User: The target is a fumarylacetoacetase-like C-terminal domain-containing protein from Hyphomicrobiales.

Its sequence is: MLNQENLTAIKIAIEKEIKLGKKQVGWKLGFGSQAGLKALGINRPLIGALFDSGEIRSNTKIDLEAVIEPRVEAELAAHISSDIPSDATFDQIKNCISSLVAGIEFVDFHSPPKSPAFVLSENIYQRGWIVDVDKRTGWGDGVNNCQITATMGPERWEPFENIETLIGTLEDNFGECNLVANQLGRGILRDDVILLGSMFPPHPVNMSDFVVSMNGSEIALGFKS

The starting minibinder, 93 residues long, is: HLSDADKFEIKGMLFQVRLDHKWKFRDFKKQLLEDGEIDEDTPESEIKEMFRDEYKDELADEFRDAIEEVVDEDEVEEVFEEFGEEALDDFFN

In silico complex, binder last:
């Protein structure tokens, strides 16, 4: 992620959204699965930005008319309780986490993923996101207690025993995110949300609601044509 | 045989191959228009059949290559029959 071309691409994408009056409220990790890393020839996930305008209220039905290749992802997410120091150790980062919760990301793969810089110029194809409410539980058991289940109509995805094999370790991912966020001049700030990676490949949408659950709490996204 | 992590990786790799070929289809259509082999009134289903005739074997081989990155060579055809054939049919239909 840290090469100058990649940093320039995401910086321009963020500045474009800010010029449109949007407020950045967090970060997202993308292409961090083994398949995603191989597809782009990278060894670390790409870091994109979350904006207030992209936040979707749970149980909203979104309009697909202007969307070319819609996909949904069930993700692990974090709420941030205090600013993360630019040189933070992972123990310090854990002390800045308000909770780990479920998230949904809505993406549009409207153009080929030609290069890491191109994908970053598109803010990693994001169209919208939902993050469950801040449980205020702190780091707790970390990923050991993150049992994410998803459904869409008759399809069901069961919790994964070791999600760090899917999305990378949280230590590496927060480290990369913090490093990139500080190189971009913002850092990871109090009240930010972070989308840490998807539990399964991006999935096509249909008229059934996409429902994601973690630890007895549920969020959902629906669709209309 | 396959762990849940292996299934996840295979499905992710097949997704990436299908996405790449979706854009290859767009380029194929553009080339046919430029060469005069189709026009703007040619049905999409006809163009898809032309693409299938040209690229189905290549796409199937790319699926097998992706699967081979996750499983041993002697398992590739079994896994392709389970995951790749469905993905191939979904792409062309």
């Amino acid at each position: 992620m840290l090469n100058q071309e990649n940093l320039t691409a995401i910086k321009i994408a963020i500045e474009k959204e800010i010029k449109l009056g949007k407020k950045q409220v967090g970060w997202k990790l993308g292409f961090g699965s083994q398949a995603g890393l191989k597809a782009l020839g990278i060894n670390r996930p790409l870091i994109g930005a979350l904006f207030d305008s992209g936040e979707i209220r749970s149980n909203t039905k979104i309009d697909l008319e202007a969307v070319i290749e819609p996909r949904v992802e069930a993700e692990l997410a974090a709420h941030i309780s205090s600013d993360i120091p630019s040189d933070a150790t992972f123990d310090q980062i854990k002390n800045c986490i308000s909770s780990l919760v479920a998230g949904i990301e809505f993406v549009d793969f409207h153009s080929p993923p030609k290069s890491p810089a191109f994908v970053l110029s598109e803010n990693i194809y994001q169209r919208g996101w939902i993050v469950d409410v801040d449980k205020r539980t702190g780091w707790g058991d970390g990923v050991n207690n993150c049992q994410i289940t998803a459904t869409m109509g008759p399809e069901r995805w069961e919790p994964f025993e070791n999600i760090e094999t899917l999305i990378g370790t949280l230590e590496d991912n927060f480290g990369e995110c913090n490093l990139v966020a500080n190189q971009l001049g913002r850092g990871i700030l109090r009240d930010d949300v972070i989308l840490l990676g998807s539990m399964f490949p991006p999935h096509p949408v249909n008229m059934s609601d996409f429902v994601v659950s973690m630890n007895g709490s549920e969020i959902a996204l629906g669709f209309k044509s | 045989h396959l762990s849940d992590a292996d299934k996840f990786e295979i499905k992710g790799m097949l997704f990436q191959v299908r996405l790449d070929h979706k854009w290859k289809f767009r380029d194929f259509k553009k080339q046919l228009l430029e060469d005069g082999e189709i026009d703007e009134d040619t049905p999409e289903s006809e163009i898809k059949e032309m693409f299938r005739d040209e690229y189905k074997d290549e796409l199937a081989d790319e699926f097998r290559d992706a699967i081979e990155e996750v499983v041993d060579e002697d398992e590739v055809e079994e896994v392709f029959e389970e995951f790749g054939e469905e993905a191939l049919d979904d792409f062309f239909n």

What does the site look like?

Expert: It is mostly loops, which carry target F109, F160, F200 and several prolines. Helices contribute A35, A39 and L166, while the target's K38, E69 and R71 supply charge. The binder meets this surface mainly through its first helix. All structures and changes in binding here are computed, with no measurement to confirm them.

User: Call the best design so far the template. Would F8R+K22R be a step backward for this binder?

Expert: Yes, predicted binding worsens. In the template, binder F8 rests against target S33, L166, M199, F200 and P201, and binder K22 forms a salt bridge with target E69. The mutant cannot be placed reliably, so its contacts are unknown. A charge in that largely nonpolar patch may be costly, but neither replacement is tested alone.

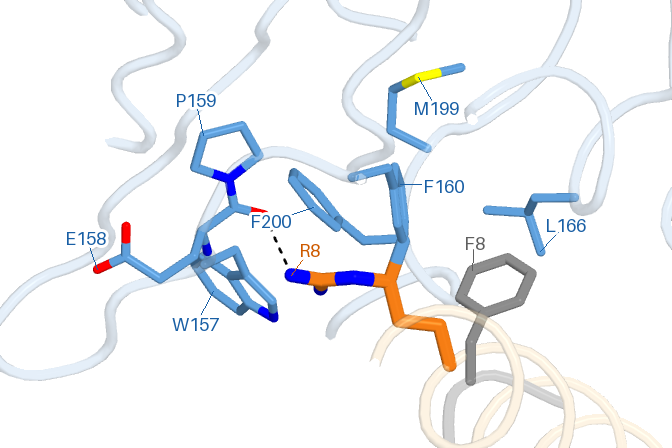
F8R near target F160, L166, M199 and F200, with the old side chain gray, the new one orange and target residues blue. Each close-up shows one of several predicted models, with close polar atoms joined by dashes; the text counts only contacts that most of the models share.

User: Predict the consequence of the binder replacement E69I for target engagement.

Expert: Engagement is predicted to weaken. The binder's own E69, on its second helix, pairs with target K38. Isoleucine cannot form that salt bridge, a plausible cause, though there is no trustworthy model of this complex to check.

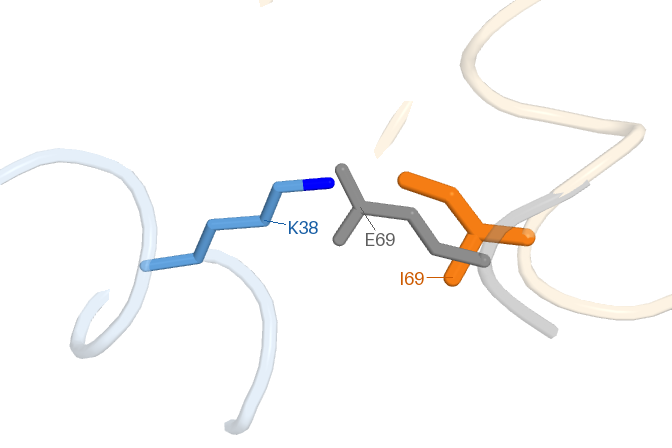
Binder E69I beside target K38.

User: Is the Q16F mutant a poorer binder than the template?

Expert: No, it is predicted to bind far better, and becomes the template. Binder Q16 touches only target A39, whereas F16 also reaches F31, A35 and G36. The small alanines and glycine probably leave room for a flat ring to bury nonpolar surface.

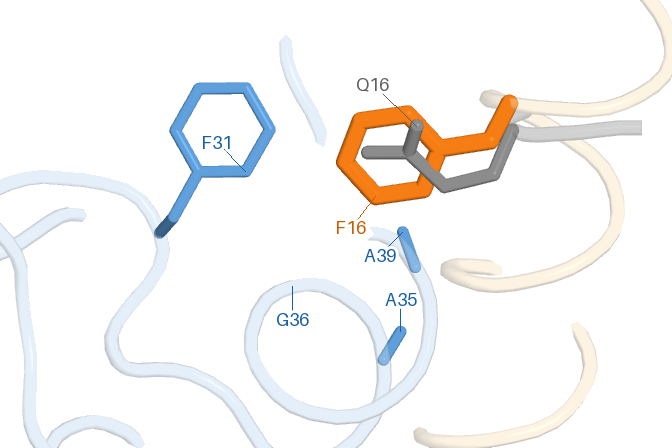
Q16F with target F31, A35, G36 and A39.

User: Classify the effect of F15Y on affinity: enhancing, neutral or detrimental?

Expert: Detrimental, by the prediction. Binder F15 lies against target R71, F109 and P202. Tyrosine adds a hydrogen bond to R71 but loses F109, and binder W23 trades target P113 for H110. The hydroxyl seems to cost more in packing than its bond repays.

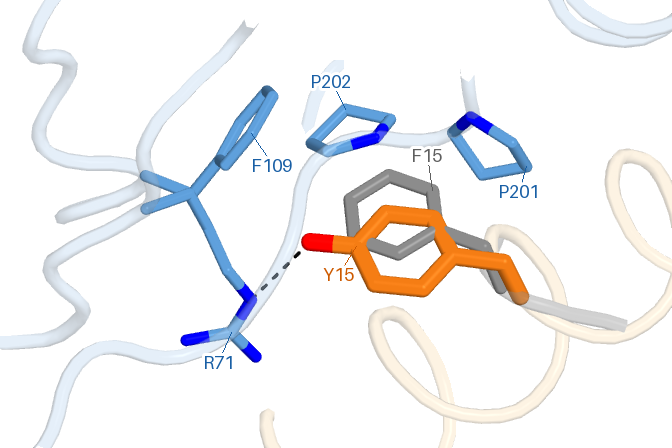
F15Y with target R71, F109 and P202.

User: Would D4W set the binder back?

Expert: No, predicted binding stands about still, so D4 stays. Tryptophan keeps the aspartate's contact with target F160 and adds L166, but binder F8 loses target F160 and binder W23 loses target F109. The gains and losses may cancel.

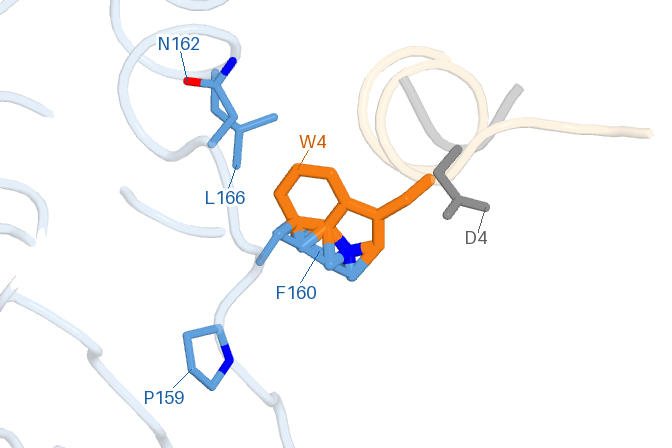
D4W with target F160 and L166.

User: What should W23H do to engagement?

Expert: It is expected to strengthen it, and this mutant becomes the template. Both rings hydrogen-bond to the backbone of target F109 and touch S111 and P112. Histidine gives up packing against F109 and P113 and picks up H110. Meanwhile, binder F16 reaches target P113, binder R26 meets target I68, and binder K22 exchanges its salt bridge to target E69 for packing. The smaller ring may let its neighbours settle while preserving the backbone bond.

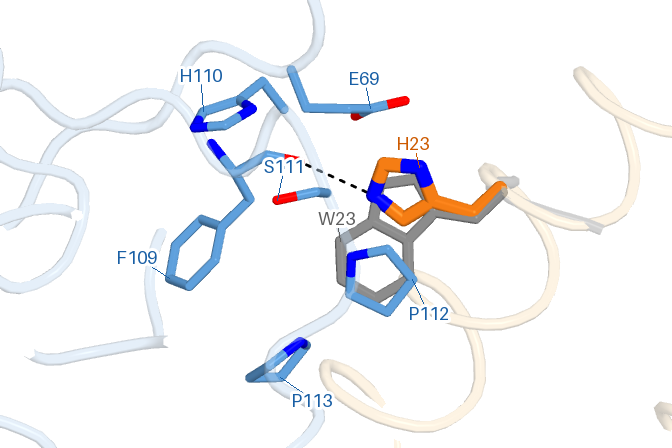
W23H with target F109, H110, S111, P112 and P113.

User: Does F15M+R26A bind more poorly than the template?

Expert: Yes, far more poorly in the prediction. Binder M15 retains target F109 and P202 but loses R71. Binder R26 lies along target I68 and E69, hydrogen-bonding to the former's backbone and forming a salt bridge with the latter; alanine makes no lasting contact. Binder K22 regains its salt bridge, but H23 loses its backbone bond and F8 loses target M199. Either replacement, or both, could be responsible.

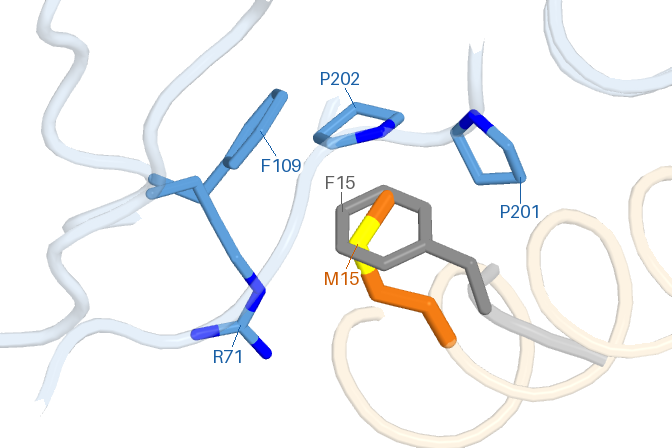
F15M with target R71, F109 and P202.

User: Is D4P enhancing, neutral or detrimental?

Expert: Neutral for computed affinity, so the template is unchanged. Proline touches target F160 as aspartate does, though binder R26 no longer nestles against target I68. Proline is probably tolerated because it sits near the start of the helix, where its missing backbone NH matters little.

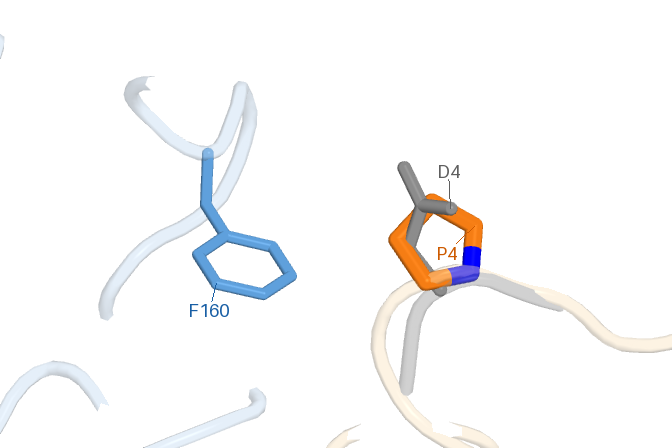
D4P beside target F160.

User: Would H23L be a step backward?

Expert: Yes, predicted binding worsens greatly. Leucine still touches target S111 and P112, but loses H110 and cannot hydrogen-bond to the F109 backbone. Binder F8 also loses target L166 and M199, and binder R26 loses its bond to target I68. Histidine and tryptophan both offer a ring NH, suggesting that this loop favors a hydrogen-bond donor.

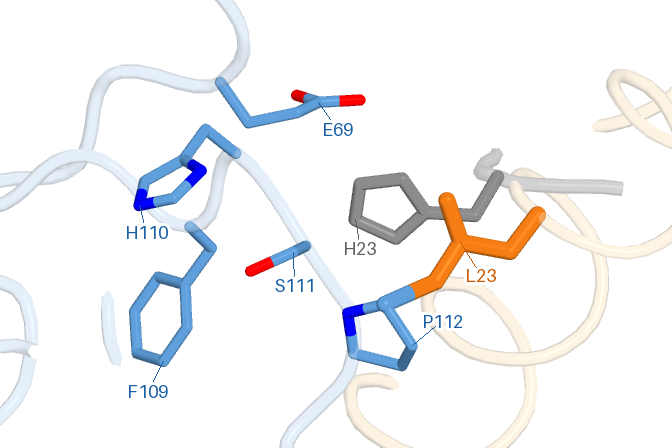
H23L with target F109, H110, S111 and P112.

User: Predict how A5E affects engagement.

Expert: No real change is expected, and A5 stays. The alanine only grazes target F160, T165 and L166, while glutamate leans on T165 and hydrogen-bonds to it. That bond may merely repay the cost of taking water away from the carboxylate.

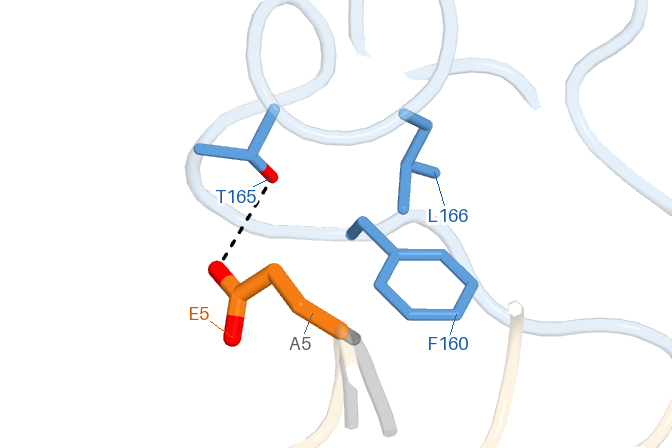
A5E with target F160, T165 and L166.

User: Is the F8I mutant a poorer binder than the template?

Expert: No, it is modelled as a better one, and is carried forward. Binder I8 keeps target L166 and F200, gives up S33, M199 and P201, and gains F160. A compact, branched side chain may fit this hydrophobic patch more comfortably than the ring, despite its shorter reach.

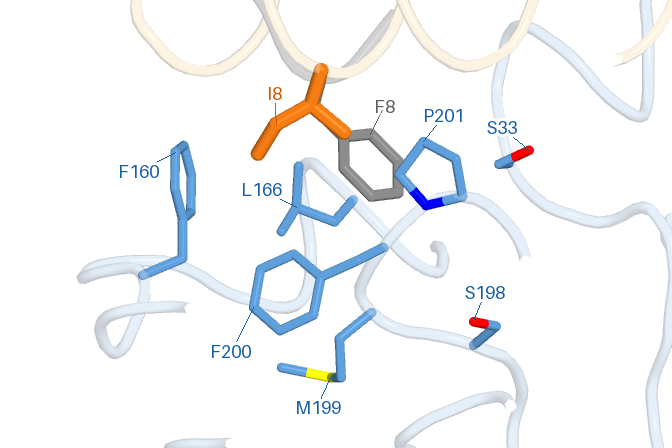
F8I with target F160, L166, M199 and F200.

User: How would you classify R18E+K22R?

Expert: As enhancing predicted affinity, so both replacements enter the template. Binder R18 has no persistent target contact, and E18 just brushes target R71. Binder R22, like the lysine, lies against target E69 and near the positive R71. Reversing the charge at position 18 might ease local repulsion, but the contacts hardly change and neither replacement can be credited alone.

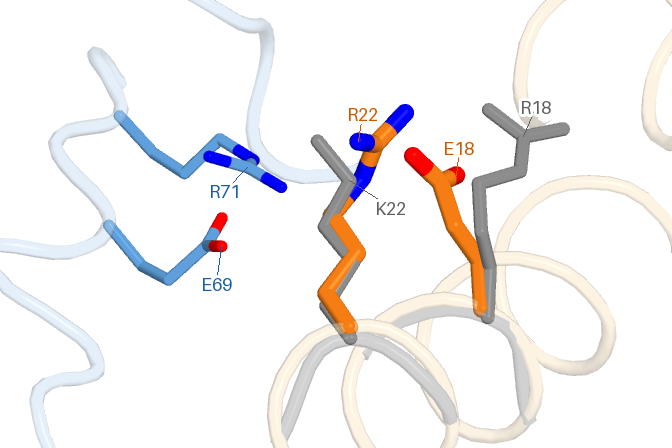
R18E+K22R with target E69 and R71.

User: Would K11V move the binder backward?

Expert: No, the prediction is more like standing still, and K11 remains. The lysine skims target P201, while valine sits more firmly against it and binder A5 gains target F160. These additions apparently count for little.

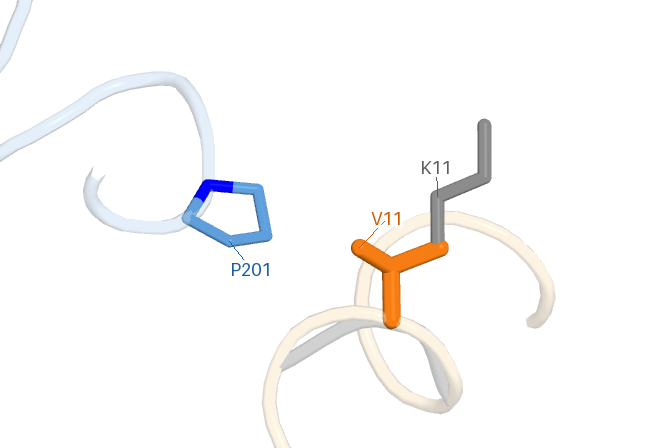
K11V beside target P201.

User: What is the consequence of binder E69D for engagement?

Expert: Essentially none is predicted, so the template keeps its glutamate. Here binder E69 makes a backbone hydrogen bond with target K38, and aspartate does likewise. Preserving both that bond and the negative charge probably makes the shortening harmless.

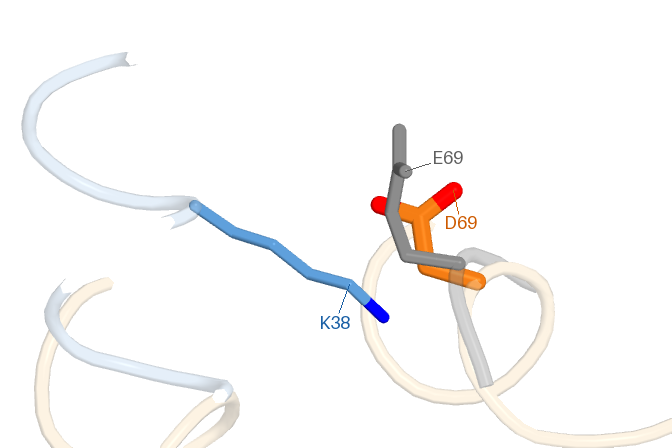
Binder E69D beside target K38.

User: Does E9L make a poorer binder than the template?

Expert: No, a roughly equivalent one by computation, and E9 stays. The glutamate touches target Q34 and forms a salt bridge with K38. Leucine keeps Q34 and adds A35, but the bridge disappears, as does binder E69's bond to target K38. New nonpolar contact may offset those losses.

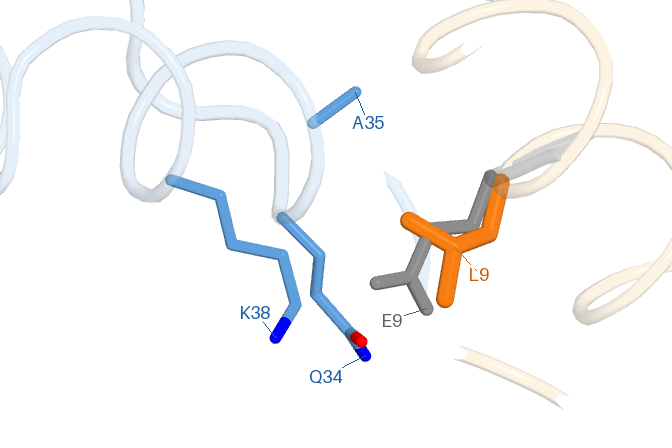
E9L with target Q34, A35 and K38.

User: Which design is best overall?

Expert: The one carrying F8I+Q16F+R18E+K22R+W23H. It is predicted to bind far better than the start, and its interface is modelled with confidence.

Its sequence is: HLSDADKIEIKGMLFFVELDHRHKFRDFKKQLLEDGEIDEDTPESEIKEMFRDEYKDELADEFRDAIEEVVDEDEVEEVFEEFGEEALDDFFN

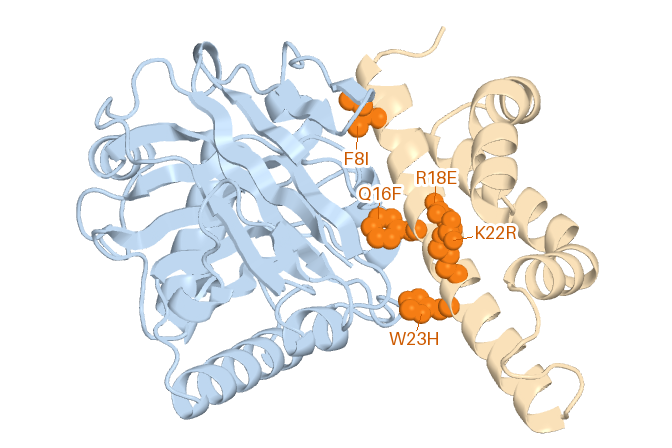
The whole final complex, with the target pale blue, the binder pale orange and side chains that differ from the start as orange spheres.

User: What does this target want from a binder?

Expert: The predictions favor a helix with well-fitted hydrophobic side chains: isoleucine at binder position 8 against target F160, L166 and F200, phenylalanine at 15 against target R71, F109 and P202, and especially phenylalanine at 16 over target F31, A35, G36 and A39.

Further along, they favor polar groups: histidine at binder position 23 for the target's F109 backbone, glutamate at 18 with arginine at 22 as a pair, and possibly arginine at 26 for target I68 and E69, though its effect is never isolated. On the second helix, either acidic residue suits position 69, near target K38. Binder positions 4, 5, 9 and 11 tolerate the replacements tried without benefiting.

The predictions argue against leucine at binder position 23, tyrosine at 15 and isoleucine at 69, and against the combinations F8R+K22R and F15M+R26A.